The target is a secretion system C-terminal sorting domain-containing protein from Aequorivita, and the chain used here may be a single domain of it. The site is a surface of strands and neighbouring loops. All structures and binding outcomes described here come from computation, not measurement.

Target sequence: MADLAGVNDNALANFSLSPNPASGRVNINTTVAGEKHVVVYDVLGKQVINTTVAGNELNISSLKAGVYMVSVTQNKVSATKKLIVQ

Starting 68-residue minibinder: SKSKKEIEEKLDKELIKDFKKMMKIRRKLKKMGKGGGKEKKKLEKEFKKLQEKNSKLFKKIEALEAES

Computed backbone of the complex, before any changes:
Amino acid sequence: MADLAGVNDNALANFSLSPNPASGRVNINTTVAGEKHVVVYDVLGKQVINTTVAGNELNISSLKAGVYMVSVTQNKVSATKKLIVQ
Amino acid sequence: SKSKKEIEEKLDKELIKDFKKMMKIRRKLKKMGKGGGKEKKKLEKEFKKLQEKNSKLFKKIEALEAES
């Protein structure tokens, strides 16, 4: 984690995506349980998923193989991570 | 010398940085509506440059992932 210095965009504590790469489904892990607003973008910045999940699981079966950006908002705090879909 | 993992981590950080710039520009463009004129065109040009940069970064990341 040598490159975390100065990263103020990781506002969600312990936000992670697993597995990554993923197919069909991916777990969105945050410290605080509860509802999450999830937006997934393609390389061009187009929203390809915009949904709210009550648990941790996001359905990505509609996504073609490729690289995506996943933005998660929980309790008015947001973070973004790369997702690789296979 | 850098390992493949270190290279991938650097590319990931650059991708996220550029993506956040794109989203910031998208929000500005949305707020401007019809009234942006030349400033709107500058932002649209910058957004397109970031899309092109991100496409190159995505290709590099995909190539490294295929080797892993």
């Amino acid at each position: 984690m040598a490159d975390l210095a100065g990263v103020n965009d990781n506002a969600l504590a312990n936000f992670s995506l697993s597995p990554n790469p993923a197919s069909g489904r991916v777990n969105i892990n945050t410290t605080v349980a509860g509802e999450k607003h999830v937006v997934v973008y393609d390389v061009l910045g187009k929203q390809v998923i915009n949904t709210t999940v009550a648990g941790n699981e996001l359905n990505i079966s509609s996504l073609k193989a490729g690289v995506y950006m996943v933005s998660v908002t929980q309790n008015k705090v947001s973070a973004t991570k790369k997702l690789i879909v296979q | 010398s850098k390992s493949k993992k270190e290279i991938e981590e650097k590319l990931d950080k650059e991708l996220i940085k550029d993506f956040k710039k794109m989203m910031k520009i998208r929000r500005k463009l949305k707020k401007m509506g019809k009234g942006g004129g030349k400033e709107k065109k500058k932002l649209e040009k910058e957004f397109k440059k970031l899309q092109e940069k991100n496409s190159k970064l995505f290709k590099k990341i995909e190539a490294l992932e295929a080797e892993s």

The binder lays two helices against the site. On the first, D12 forms a salt bridge with target K82, while L15, I16, F19 and M23 together cover target Y41, M69, T80 and K82. On the second, Q51 meets the target loop at L44, and F58, I61 and E65 lie along target V43, V67, K82 and I84. Each trial mutates the template, meaning the best design so far.

The first trial changes E to Q at position 8, a first-helix residue with no steady target contact. Predicted affinity is about the same. Q8 also makes no lasting contact, which suggests that this charge matters little, and the template stays.

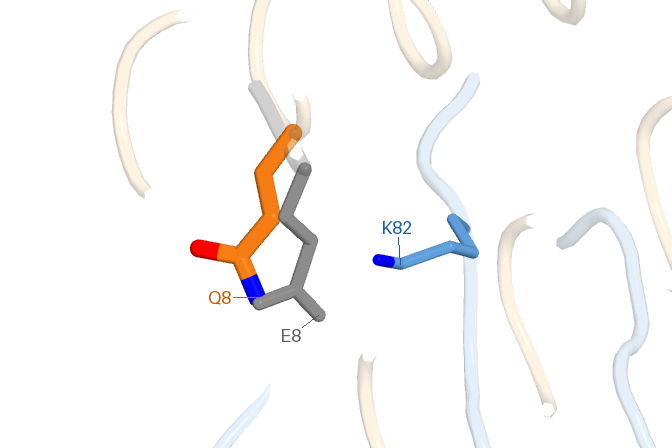
E to Q at position 8, with the old side chain in gray, the new one in orange and target K82 in blue. The close-ups each come from a single predicted structure, whose polar contacts are dashed; the description keeps to bonds found in a majority of the models.

Trial 2 changes D to Y at position 12, where the aspartate pairs with target K82. The variant is a poorer predicted binder. Y12 rests against target V67 and K82, but the pose shifts and binder E65 leaves target I84. The ring's packing probably cannot make up for the lost salt bridge.

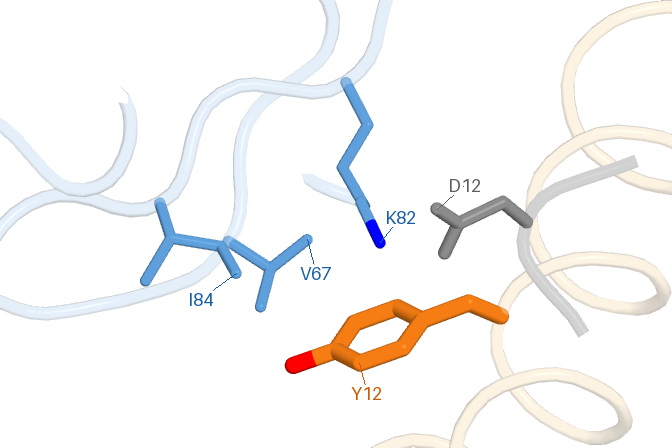
D to Y at position 12, with target V67, K82 and I84.

Trial 3 combines E to D at position 8 with E to F at position 62. E8 has no stable partner, and E62, on the second helix, only grazes target G66 and V67. Predicted affinity hardly moves, and neither mutation is kept. D8 remains free, while F62 lies against target G66, V67 and I84, so added contact need not bring a gain.

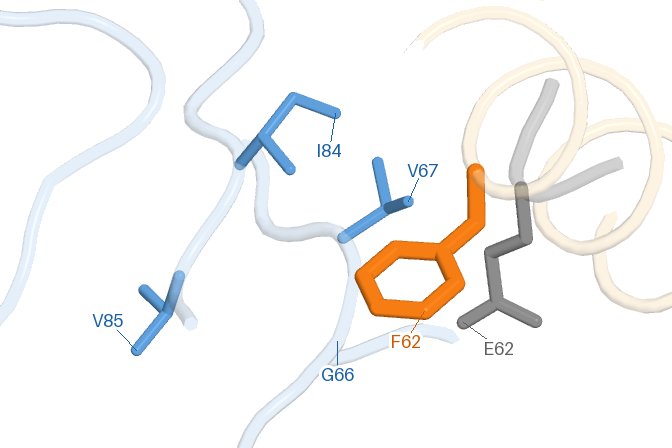
E to F at position 62, with target G66, V67, I84 and V85.

In trial 4, F to Y at position 19 adds a hydroxyl to the ring that sits on target Y41, M69 and T80. Predicted affinity is lower. Y19 loses target T80 but hydrogen bonds to the backbone of target D42 and V43. Those bonds may not repay the cost of removing the hydroxyl from water and fitting it in.

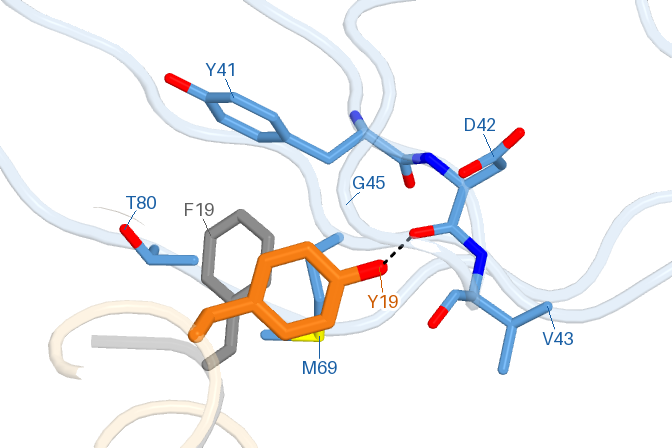
F to Y at position 19, with target Y41, D42, V43, G45, M69 and T80.

Trial 5 replaces the same ring over target Y41, M69 and T80, changing F to P at position 19. The result is a far poorer predicted binder, with no reliable placement on the target. Proline removes the aromatic surface and probably disrupts the first helix as well.

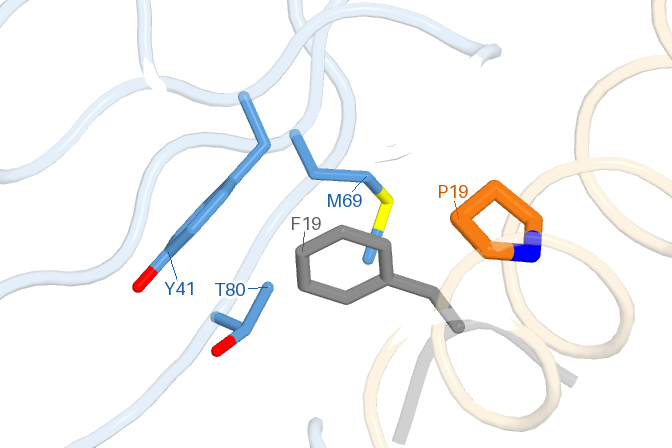
F to P at position 19, with target Y41, M69 and T80.

Trial 6 changes N to Q at position 54, a second-helix residue that just brushes target V43. Predicted affinity is higher, and the variant becomes the template. Q54 still touches target V43 only lightly, but binder F58 now reaches target M69. A small adjustment in packing may be responsible, since the glutamine's own contacts do not explain the gain.

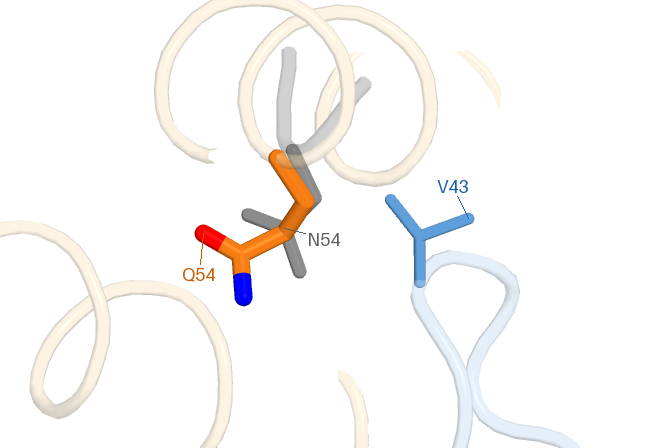
N to Q at position 54, with target V43.

Trial 7 changes F to H at position 19, again altering the contact with target Y41, M69 and T80. This is a better predicted binder, and H19 joins Q54 in the template. Histidine retains target Y41 and M69, while binder I61 gains target V67 and binder I16 loses target M69. A compact, polar ring may suit this space better than phenylalanine or the longer tyrosine.

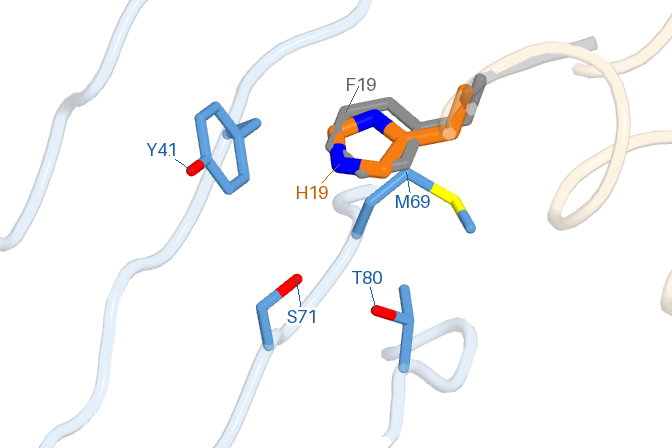
F to H at position 19, with target Y41, M69, S71 and T80.

Trial 8 pairs H to V at position 19 with Q to I at position 51. H19 lies on target Y41 and M69, and Q51 both touches target L44 and hydrogen bonds to its backbone. Predicted affinity is far lower. V19 exchanges target Y41 for V43, I51 keeps the packing without the hydrogen bond, and binder F58 loses target V43, Y68 and M69. New contacts along the first helix apparently do not compensate, and either mutation could be responsible.

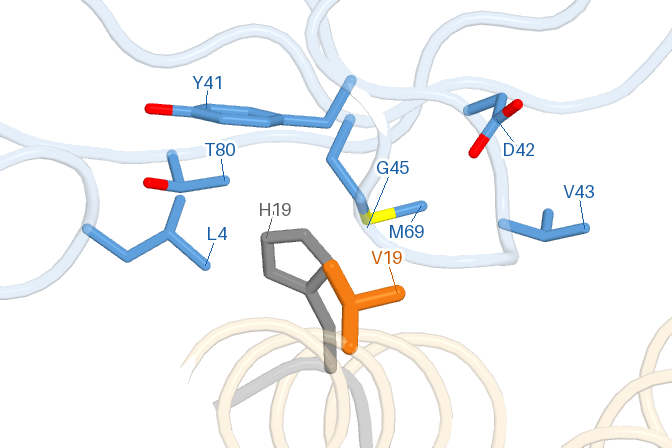
H to V at position 19, with target L4, Y41, D42, V43, G45, M69 and T80.

In trial 9, K to R at position 24 alters a residue with no persistent target contact. Predicted binding is essentially unchanged, and the template stands. R24 likewise stays clear of the target and preserves the charge, which probably explains the result.

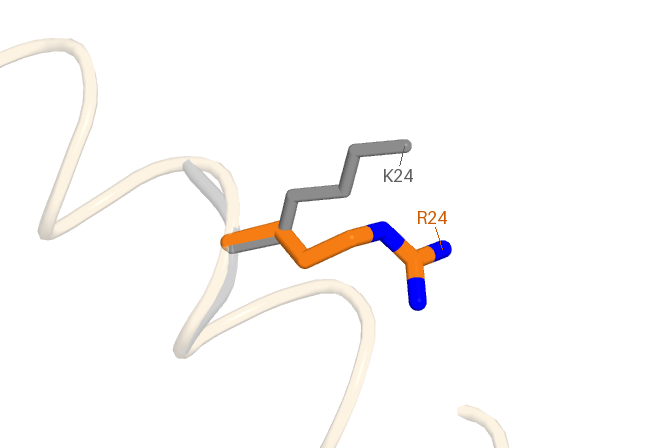
K to R at position 24, with no target residue near enough to draw.

Trial 10 changes F to W at position 58, whose ring covers target V43, V67, Y68 and M69. A poorer predicted binder results. W58 touches target V43, G66 and V67, and although the first helix gains contacts, binder I61 and E62 lose theirs with target V67. The larger ring may hold the second helix away from the strands.

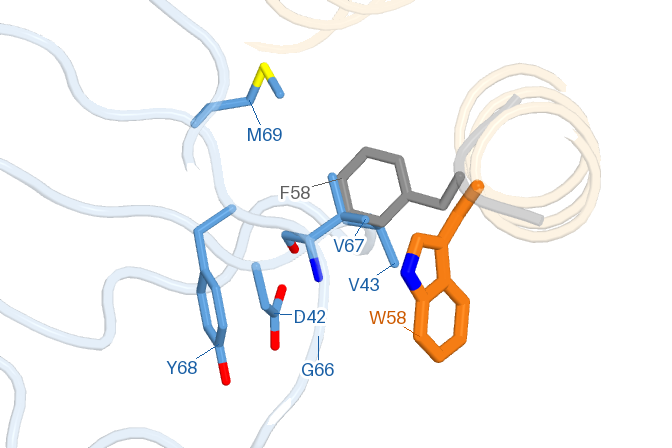
F to W at position 58, with target D42, V43, G66, V67, Y68 and M69.

Trial 11 changes R to N at position 26, where arginine hydrogen bonds to the backbone of target G45. Predicted affinity stays level, and R26 is retained. The shorter N26 has no steady contact, while binder M23 picks up target G45. The arginine's bond therefore seems dispensable.

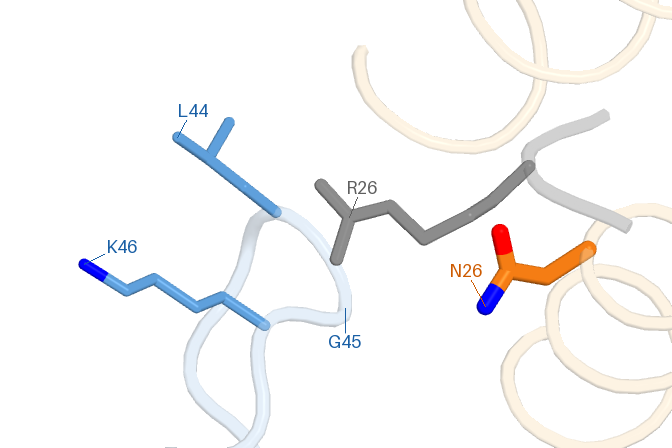
R to N at position 26, with target L44, G45 and K46.

In trial 12, M to F at position 23 replaces a side chain resting on target Y41. Predicted affinity is much lower, and the variant has no dependable pose. A rigid ring may not fit where flexible methionine does, though there are no contacts to confirm this.

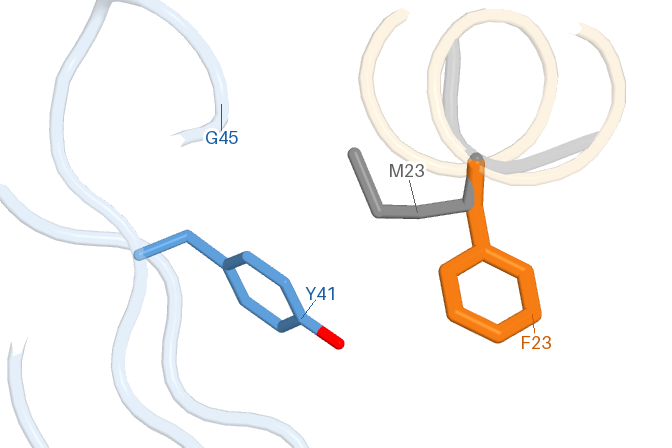
M to F at position 23, overlaid on the template's pose, with target Y41 and G45.

Trial 13 changes E to Q at position 65, which leans on target I84. The variant is a comparable predicted binder and is not adopted. Q65 keeps that contact, suggesting that the packing does not depend on charge.

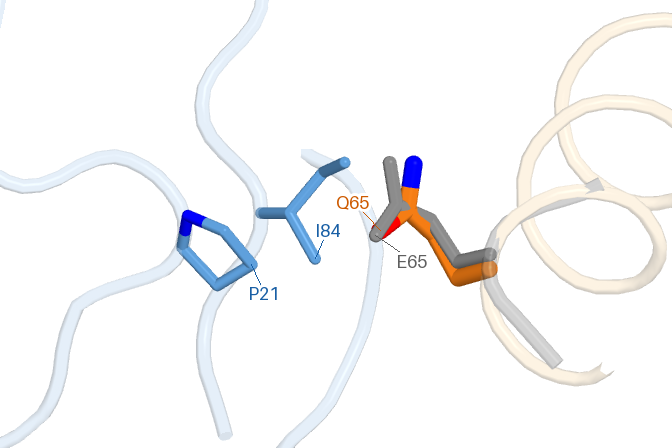
E to Q at position 65, with target P21 and I84.

Trial 14 combines F to A at position 58 with E to L at position 62. F58 spans target V43, V67, Y68 and M69, and E62 touches target V67. The variant is a far better predicted binder and becomes the template. A58 and L62 both meet target V67, while binder I16, M22 and E65 gain target K81, L44 and P21, respectively, and binder I61 loses target V67. Less bulk may let the helices settle, and leucine may suit the nonpolar valine better than glutamate does, but neither mutation can be credited alone.

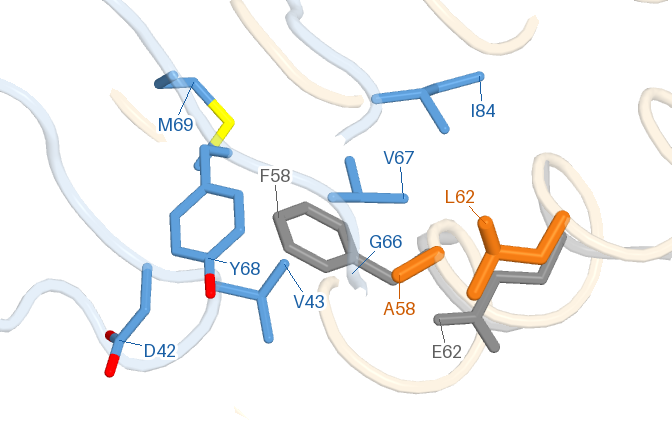
F to A at position 58 and E to L at position 62, with target D42, V43, G66, V67, Y68, M69 and I84.

Trial 15 changes M to L at position 32, which has no regular partner on the target. There is no appreciable change in predicted affinity, so M32 stays. L32 is equally uninvolved, probably because the position lies outside the interface.

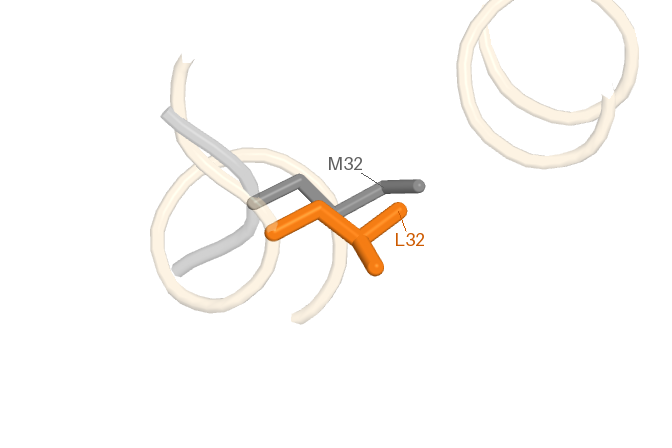
M to L at position 32, with no target residue near enough to draw.

Trial 16 joins R to L at position 26 with Q to F at position 51. The old residues hydrogen bond to the backbone of target G45 and L44, respectively. Predicted affinity is lower. L26 only skims target G45, and F51 lies against target L44. Neither side chain can hydrogen bond, and because losing the arginine's bond is tolerated in trial 11, position 51 is the likelier cause, though it is not tested alone.

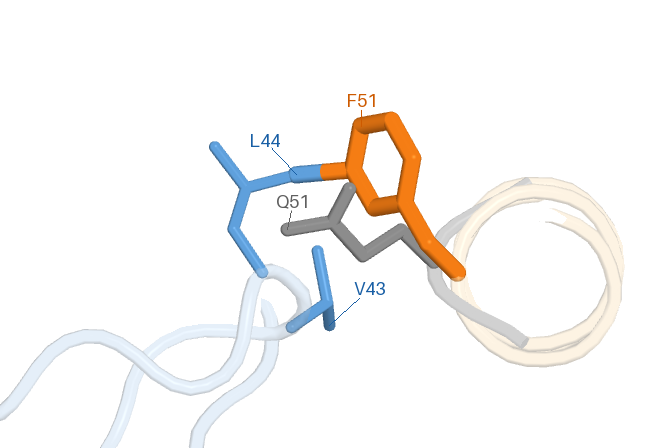
Q to F at position 51, with target V43 and L44.

Trial 17 changes M to Q at position 23 and E to D at position 65. M23 touches target Y41 and G45, and E65 touches target P21 and I84. Predicted affinity is similar, leaving the template in place. Q23 keeps target Y41 and hydrogen bonds to the backbone of target G45, while the shorter D65 retains only target I84. The two effects may be small, or they may cancel.

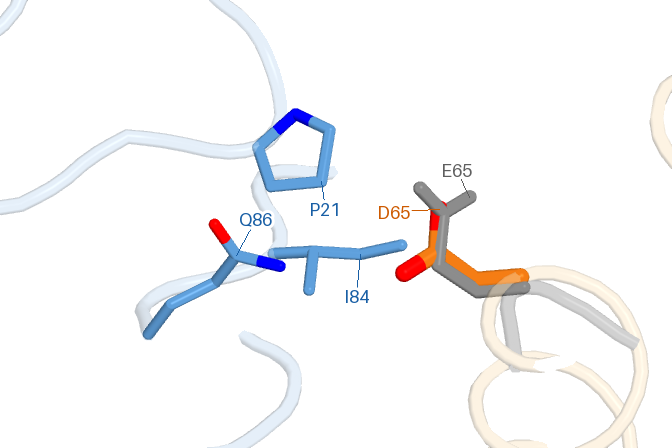
E to D at position 65, with target P21, I84 and Q86.

The best design is that of trial 14, carrying H19, Q54, A58 and L62. It is a far better predicted binder than the start, with a confidently modelled interface.

Final sequence: SKSKKEIEEKLDKELIKDHKKMMKIRRKLKKMGKGGGKEKKKLEKEFKKLQEKQSKLAKKILALEAES

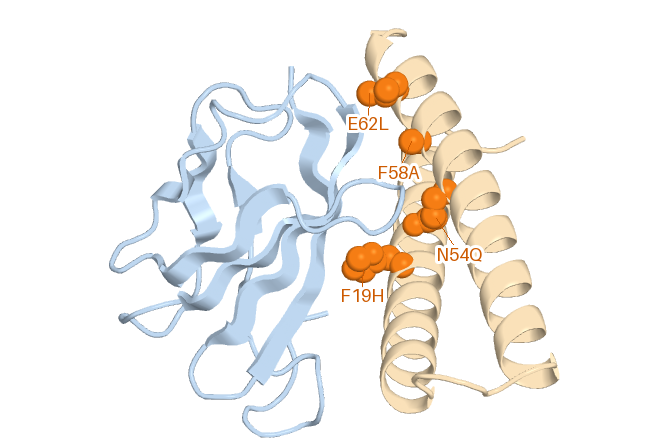
The final complex, with the target in pale blue, the binder in pale orange and side chains that differ from the start as orange spheres.

On the binder's first helix, the predictions favor an aspartate at position 12 to pair with target K82, and a compact histidine ring at 19 against target Y41 and M69. Position 23 appears to need a flexible side chain, methionine or glutamine, beside target Y41. On the second helix, they favor glutamine at 54 beside target V43, and alanine at 58 together with leucine at 62 over target V67. Glutamine at 51 is probably worth keeping for its bond to the backbone of target L44.

Binder positions 8, 24, 32 and 65 tolerate the conservative mutations tried, and position 26 accepts asparagine. The predictions disfavor tyrosine at 12, tyrosine or proline at 19, phenylalanine at 23 and tryptophan at 58, as well as both paired mutations that make position 51 nonpolar. Against this target, they reward side chains that fit the available space over larger rings.